A site built largely from β-strands poses a mixed chemical problem: a binder must cover nonpolar side chains while accommodating the charged groups and backbone amides between them. Here the site lay on a gamma-butyrobetaine hydroxylase-like N-terminal domain-containing protein from Burkholderiaceae, and the binder was an antibody Fv. Every structure and every change in affinity described below was computed, not measured.

Target sequence: MNVPERIDLDSRAHTLTLHWPGARLQCISHAALRGACPCAGCRRIRLAAGLVQAPEDVAVVDIHSMAYGVQLIFSDGHAQGIYPWPFLEALGTVAA

Starting design: VH: QVQLQQSGADLVRPGASVKLSCTASGFDRFYNLIHWVKQRPEQGLEWIGRIDTNTGETKYAPKFQDKATLTADTSSNTAYLQLSSLTSEDTAVYYCGRGRLLSSWGQGTTLTVSS VL: DIVMTQSQKLMSTSVGDRVSITCKASQIVSGWLAWYQQKPGQSPKPLIYLVSNRYTGVPDRFTGSGSGTDFTLTINNVQSDDLADYFCLQTRGSPNTFGAGTKLELK

Predicted complex (target, then binder):
């Protein structure tokens, strides 16, 4: 399992940048992270509606680290998502 | 869960400087916003400032601009609060807090400035 | 500076009561409002973020409400474990500023 060496939160650009081993950078927009939230509630929404709509100006406002991933807290109050490192790596780069 | 461990209580004389520390757990890959807060019973909680530990960018409350210096060492996940020219007004408990929401707090460091 | 005013410094209550603690900002804080609980000798415990969202582990008898400049922390069915100081924080503007706190005590 690859684990990022560092994570940068850019609140102005609304991006999260993961610094993977081997100097590999991955940049994901906050909206893409919100839309991809893996929590049970968001999974249920995808099953019913096909997608999770991120609020227009949603931002990541806090990150709680764990050994296996991160919990992301969003400006819309959504915090139920735990994002494992493999899940994040598999998202690829998603431009803002 | 992020756990913030602060340095132990300190007793210092007026005019000295002190450097307080706040360390996040070693598995934390995101240790970017650390705030410092002063608490005295009569003054309540006062925000001192914050540091982005990744970029080194700082912001200070105006009251503390000439009193406090915030630094960080990302290799050790440690943020520091240096207080200079200590007076009895600096006697307080000092907390570090993490994230824009101050969602995690350290246990506090008691600083006593006494002649 | 955005001034956060908690007009009641001390509130007396009984177990089972409903208590409302208010916090007023001198400027609009656009939802960047949080509530904390603090007991003697302890660090502040986060209760509510972004006006109305409970942190994990916070009992549902704690609710946050309000908008703009006027915010309320409501404790339903007060328990003896809820006796503490409560204070609000705004993180919209620099410097970040706290309310002076409201002490909740048992009659």
């Amino acid at each position: 399992m690859n684990v990022p060496e560092r994570i940068d939160l850019d609140s102005r650009a609304h991006t999260l940048t993961l610094h993977w081993p081997g100097a590999r950078l991955q940049c994901i927009s906050h909206a893409a992270l919100r839309g991809a939230c893996p929590c049970a509630g968001c999974r249920r929404i995808r099953l019913a509606a096909g997608l999770v709509q991120a609020p227009e100006d949603v931002a990541v406002v806090d990150i709680h680290s764990m050994a296996y991933g991160v919990q992301l807290i969003f400006s819309d109050g959504h915090a139920q998502g735990i994002y494992p490192w493999p899940f994040l790596e598999a998202l690829g780069t998603v431009a803002a | 869960q992020v756990q913030l461990q602060q340095s132990g209580a300190d007793l210092v004389r007026p005019g000295a400087s002190v450097k307080l520390s706040c360390t996040a757990s070693g598995f934390d890959r995101f240790y970017n916003l650390i705030h410092w807060v002063k608490q005295r019973p009569e003054q309540g909680l006062e925000w001192i400032g914050r540091i982005d530990t990744n970029t080194g960018e700082t912001k200070y409350a105006p009251k503390f601009q000439d009193k406090a210096t915030l630094t960080a060492d990302t290799s050790s996940n440690t943020a520091y609060l240096q207080l200079s020219s200590l007076t009895s007004e600096d006697t307080a408990v000092y907390y570090c807090g993490r994230g824009r929401l101050l969602s995690s707090w350290g246990q506090g460091t008691t600083l006593t400035v006494s002649s | 500076d955005i001034v956060m005013t908690q007009s009641q410094k001390l509130m007396s209550t009984s177990v089972g009561d409903r208590v409302s603690i208010t916090c007023k900002a001198s400027q609009i804080v656009s939802g960047w409002l949080a509530w904390y609980q603090q007991k003697p000798g302890q660090s502040p415990k986060p209760l509510i973020y972004l006006v109305s969202n409970r942190y994990t582990g916070v009992p549902d008898r704690f609710t946050g409400s309000g908008s703009g400049t006027d915010f309320t922390l409501t404790i339903n069915n007060v328990q003896s474990d809820d006796l503490a100081d409560y204070f609000c924080l705004q993180t919209r503007g620099s410097p970040n500023t706290f309310g002076a706190g409201t002490k909740l005590e048992l009659k």

Numbering is sequential along each chain. Binder residues are marked HC (heavy chain) or LC (light chain), and unmarked residues belong to the target. The starting design was the initial running best.

## Mutant 1: HC 32, LC 49 and LC 50

With glycine in place of HC Asn32, proline in place of LC Tyr49 and alanine in place of LC Leu50, predicted affinity was much lower. No reliable pose emerged. The asparagine had only grazed Leu9, but the framework tyrosine had packed against Ile73 and hydrogen-bonded to the Gly77 backbone, and the leucine had rested on Ser75. No single substitution could be blamed.

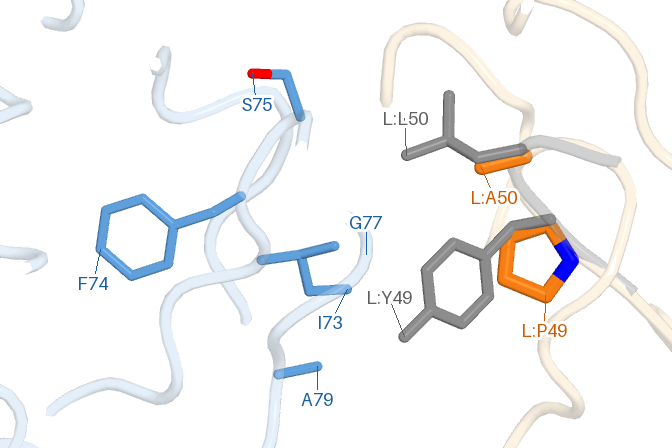
LC Pro49 and Ala50 are overlaid on the earlier pose near Ile73, Ser75 and Gly77, with old side chains gray, new ones orange and target residues blue. These views use one predicted model apiece and draw its polar contacts as dashes; the discussion ignores those that don't recur across predictions.

## Mutant 2: HC 29

As for glycine in place of HC Arg29, the binder was predicted to bind far worse. This CDR-H1 arginine had lain against Pro4 and Glu5, hydrogen-bonded to the Pro4 backbone and paired its main chain with Ile7. The mutant could not be placed confidently, perhaps because glycine removed that side-chain support and loosened the loop.

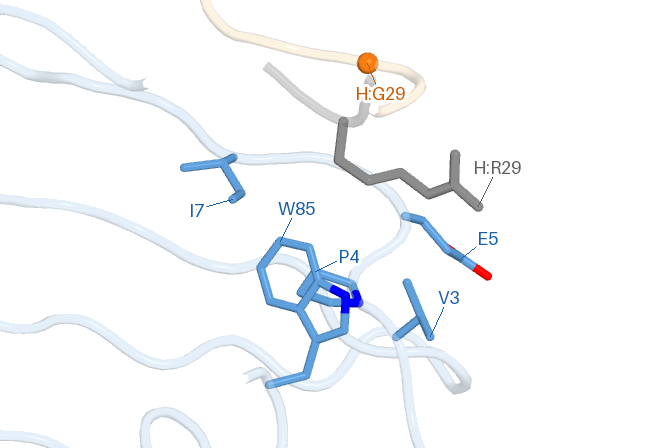
HC Gly29 is overlaid on the earlier pose beside Pro4, Glu5 and Ile7.

## Mutant 3: HC 98, HC 103 and LC 49

The mutant with tyrosine in place of HC Arg98, proline in place of HC Ser103 and leucine in place of LC Tyr49 was expected to bind far less tightly than the running best. Its pose was unresolved. The three original side chains had hydrogen-bonded to the Ile63 backbone, Asp62 and the Gly77 backbone, respectively.

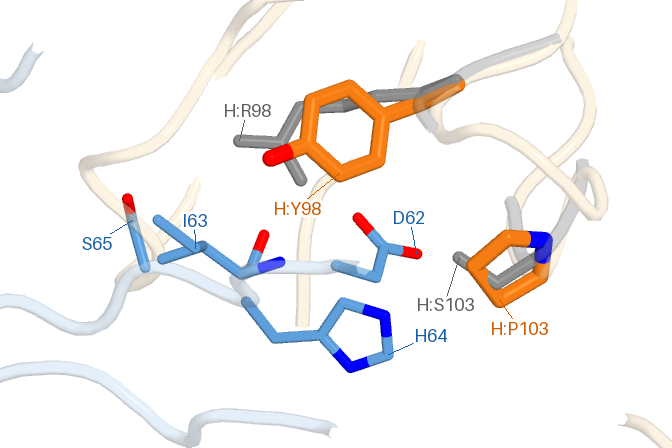
HC Tyr98 and Pro103 are overlaid on the earlier pose near Asp62, Ile63 and His64.

## Mutant 4: HC 103

With glycine in place of HC Ser103, predicted affinity was about the same. The CDR-H3 hydrogen bond to Asp62 dwindled to a marginal contact, while HC Glu57 gained a salt bridge with Arg12. The serine's bond thus seemed dispensable or readily offset, and the substitution was not kept.

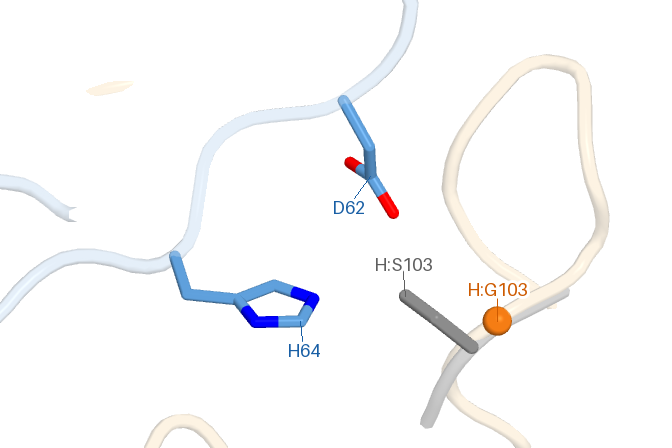
HC Gly103 is shown with Asp62 and His64.

## Mutant 5: HC 28, HC 99 and LC 53

As for glycine in place of HC Asp28, proline in place of HC Gly99 and phenylalanine in place of LC Asn53, modelled binding was far worse. No dependable pose was found. The HC residues had merely brushed Ser65 and Asp62, and the asparagine had packed against Gly77. Altered loop conformations were a possible cause.

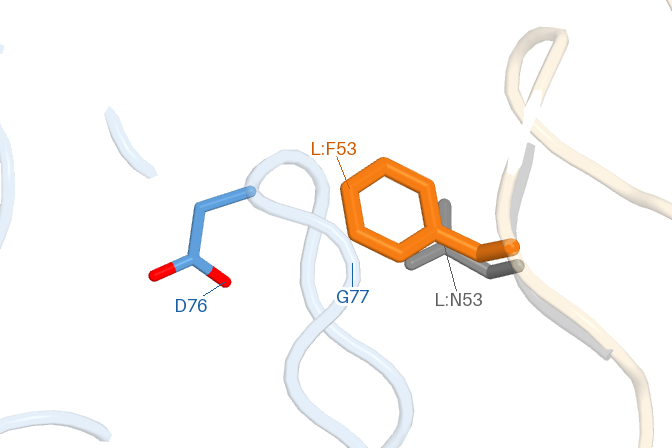
LC Phe53 is overlaid on the earlier pose beside Asp76 and Gly77.

## Mutant 6: HC 98

The mutant with only tyrosine in place of HC Arg98 was predicted to bind far less tightly. It too lacked a confident pose, so this substitution alone could have accounted for mutant 3. A rigid ring probably could not reproduce the flexible arginine's hydrogen bond to the Ile63 backbone.

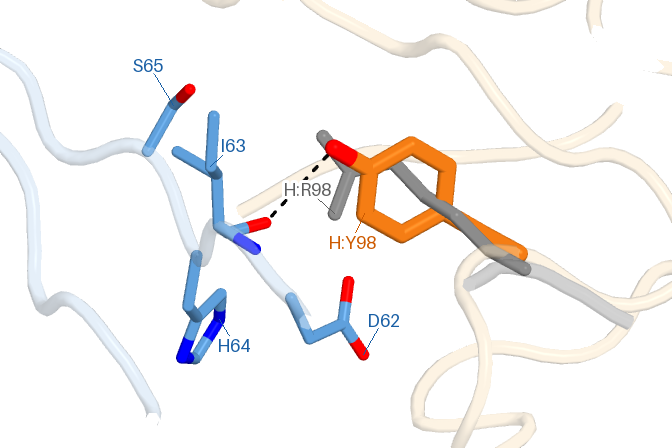
HC Tyr98 is shown with Asp62, Ile63, His64 and Ser65.

## Mutant 7: HC 29

With tyrosine in place of HC Arg29, predicted affinity was lower. The hydrogen bonds to Pro4 and Ile7 gave way to glancing contacts from Glu5 to Asp8, although HC Glu57 gained a salt bridge with Arg12. Bulk apparently preserved a pose without replacing the arginine's polar interactions.

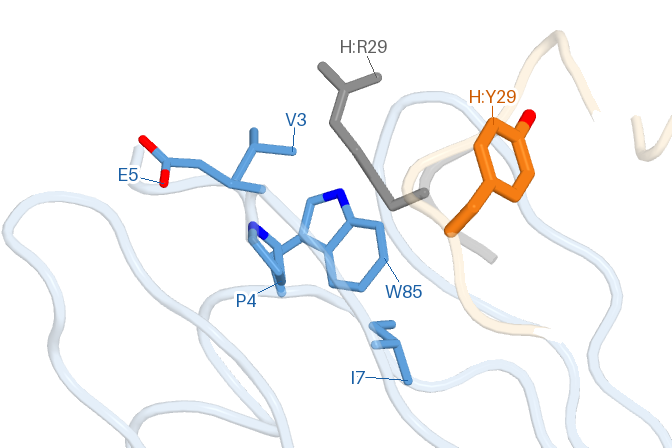
HC Tyr29 is shown with Pro4, Glu5 and Ile7.

## Mutant 8: HC 29

As for serine in place of HC Arg29, the binder was expected to bind far worse. As with glycine, its placement was uncertain. The three replacements together suggested that contact with Pro4 and Glu5 required length as well as a hydrogen-bond donor.

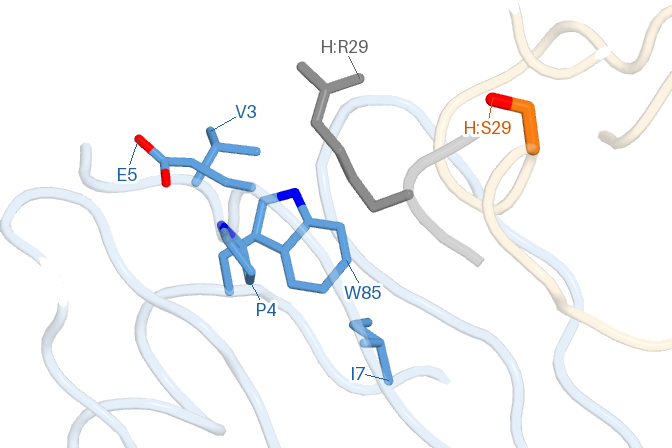
HC Ser29 is overlaid on the earlier pose beside Pro4, Glu5 and Ile7.

## Mutant 9: LC 91

The mutant with isoleucine in place of LC Thr91 was predicted to bind more tightly and became the running best. Neither residue at this CDR-L3 position touched the target consistently, but HC Leu101 gained packing against Asp62 and Ile73. The more hydrophobic side chain may have helped indirectly, by positioning CDR-H3.

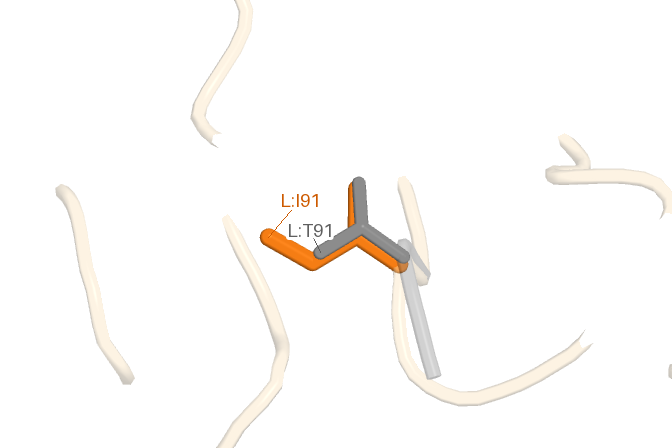
LC Ile91 is shown with no target residue close enough to draw.

## Mutant 10: HC 30, HC 32 and HC 102

With valine in place of HC Phe30, leucine in place of HC Asn32 and methionine in place of HC Leu102, predicted affinity was higher, and all three were carried forward. The phenylalanine had covered Ile7, Leu9 and Ile63. The smaller valine packed against Arg6, Ile7 and Trp85 and took over the main-chain pairing with Ile7 from HC Arg29. HC Leu32 gave up the asparagine's hydrogen bond to the Leu9 backbone, and HC 102 remained without steady contact.

Elsewhere, HC Tyr31 reached Leu9 and the backbones of HC Phe27 and HC Asp28 bonded to Ser65, while hydrogen bonds to Asp8 and Asp62 were lost. CDR-H1 seemed to have settled into a better fit, though no substitution could be credited individually.

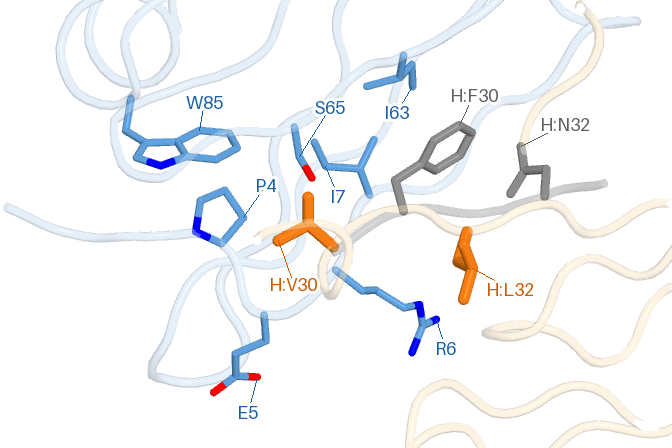
HC Val30 and Leu32 are shown with Arg6, Ile7, Ile63 and Trp85.

## Mutant 11: LC 53

As for leucine in place of LC Asn53, modelled binding was worse. Both CDR-L2 residues only skimmed Gly77, offering leucine little surface to bury. HC Arg100 gained contact with Asp62, but HC Leu101 lost its packing against Val61, which may have mattered more.

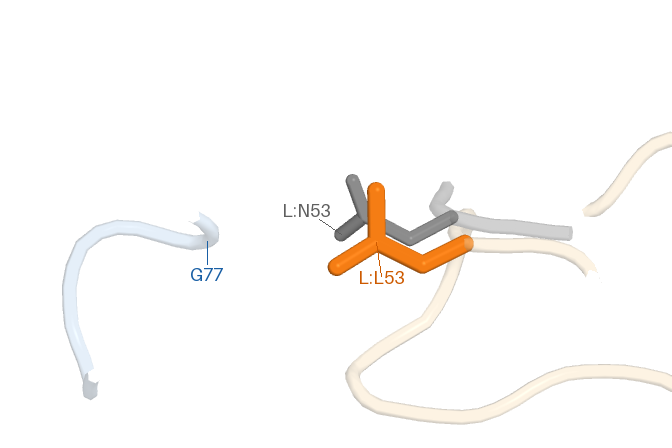
LC Leu53 is shown beside Gly77.

## Mutant 12: LC 32

The mutant with tyrosine in place of LC Trp32 was predicted to bind far more tightly and became the running best. The CDR-L1 tryptophan had contacted Val61 and Ser75; tyrosine kept only Val61, while HC Tyr31 gained packing against Ile7. The smaller ring may have let the Fv seat better, but the contacts did not explain so large a gain.

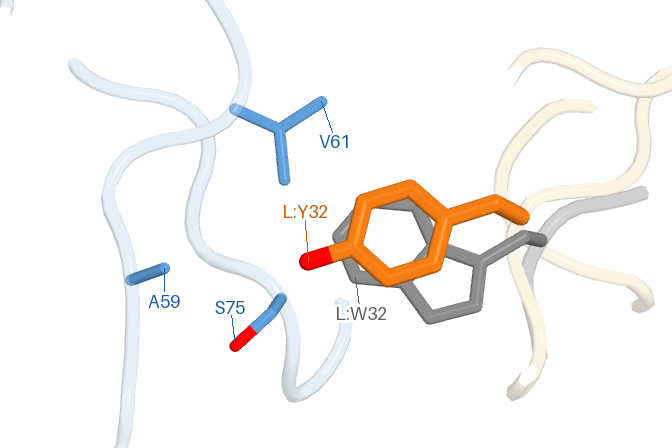
LC Tyr32 is shown with Ala59, Val61 and Ser75.

## Mutant 13: HC 31, HC 99 and HC 103

With asparagine in place of HC Tyr31, alanine in place of HC Gly99 and glutamate in place of HC Ser103, predicted affinity was much lower. The tyrosine's packing against Ile7, Leu9 and Ile63 was exchanged for a main-chain bond to Ile7, and CDR-H1 lost contact with Met66 and Trp85. The alanine, like the glycine, hardly touched Asp62. The glutamate kept the serine's hydrogen bond to His64 but brought negative charge near Asp62. Lost hydrophobic coverage and repulsion were both plausible causes.

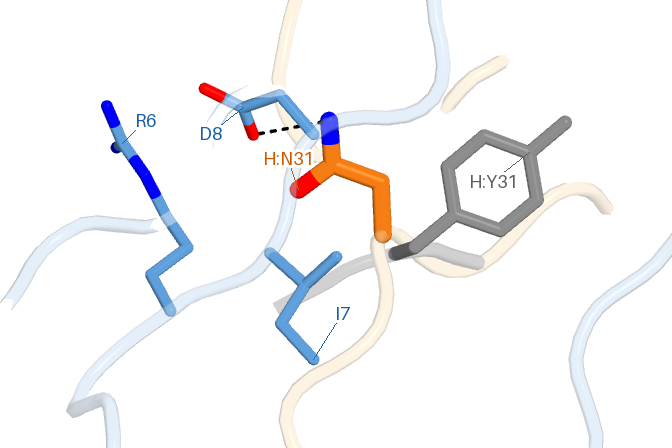
HC Asn31 is shown near Arg6, Ile7 and Asp8, with the previous binder overlaid on the new pose.

## Mutant 14: LC 50

As for phenylalanine in place of LC Leu50, the binder was expected to bind far worse. Both CDR-L2 residues packed against Val61 and Ser75. HC Arg98 gained a salt bridge with Asp62, while HC Tyr31 lost Ile7. The larger ring may have shifted the Fv, although the contact changes were modest for such a loss.

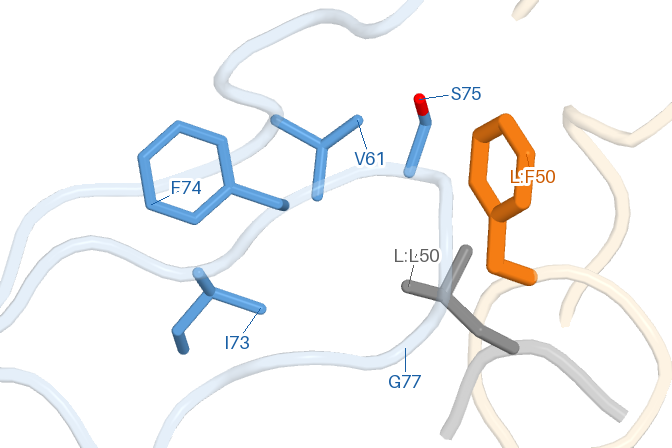
LC Phe50 is shown with Val61, Ile73 and Ser75.

## Mutant 15: LC 51

The mutant with alanine in place of LC Val51 was predicted to bind about as tightly as the running best and was not kept. Neither residue made steady target contact. LC Tyr49 gained a hydrogen bond to the Gly77 backbone, and HC Tyr31 lost Ile7, so losing that contact was not necessarily costly.

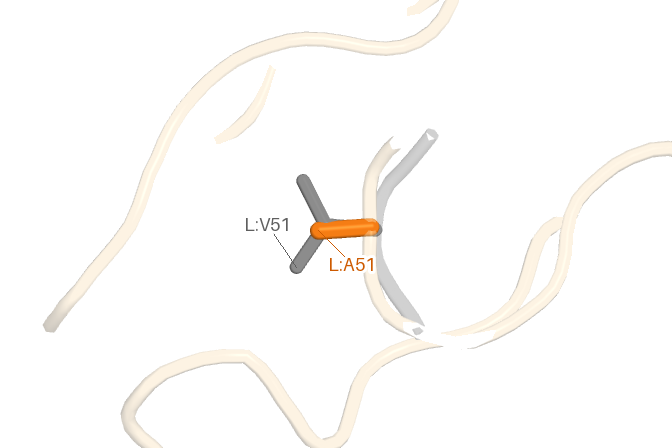
LC Ala51 is shown with no target residue close enough to draw.

## Outcome and site preferences

Mutant 12 was the best overall, with a confidently modelled interface and far higher predicted affinity than the starting design. It carried HC Val30, HC Leu32, HC Met102, LC Tyr32 and LC Ile91.

Final design: VH: QVQLQQSGADLVRPGASVKLSCTASGFDRVYLLIHWVKQRPEQGLEWIGRIDTNTGETKYAPKFQDKATLTADTSSNTAYLQLSSLTSEDTAVYYCGRGRLMSSWGQGTTLTVSS VL: DIVMTQSQKLMSTSVGDRVSITCKASQIVSGYLAWYQQKPGQSPKPLIYLVSNRYTGVPDRFTGSGSGTDFTLTINNVQSDDLADYFCLQIRGSPNTFGAGTKLELK

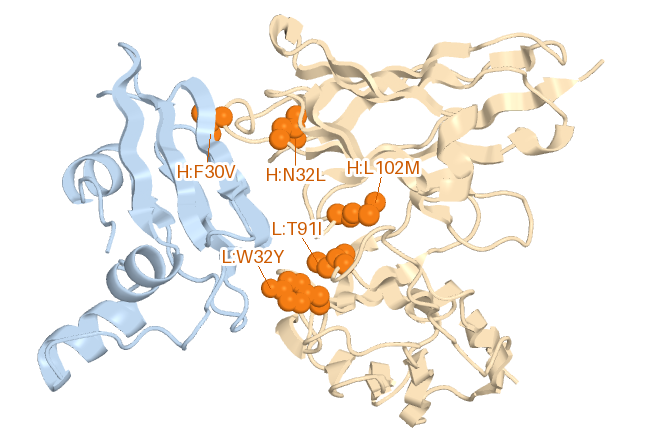
The final complex is shown with the target pale blue, the binder pale orange and the side chains that differ from the start as orange spheres.

The predictions favored two hydrophobic contact regions. In one, a compact HC Val30 and an aromatic HC Tyr31 covered Ile7, Leu9, Ile63 and Trp85, with HC Phe27 on Met66 and Ala67. In the other, HC Leu101, LC Tyr32, LC Tyr49 and LC Leu50 covered Val61, Ile73 and Ser75. Moderate size suited this second region, with tyrosine preferred over tryptophan at LC 32 and leucine over phenylalanine at LC 50.

Binder main-chain hydrogen bonds to Ile7, Asp62 and Ser65 accompanied this packing, and HC Arg98 and HC Ser103 bonded to His64. Arginine was preferred at HC 98 and HC 29, although the latter was tested only before CDR-H1 rearranged and was not a main contact in the final design. The predictions disfavored tyrosine at either position, small residues at HC 29 and leucine at LC 53. More tentatively, since these were tried only in combination, they argued against new prolines, loss of the HC 31 ring and negative charge beside Asp62.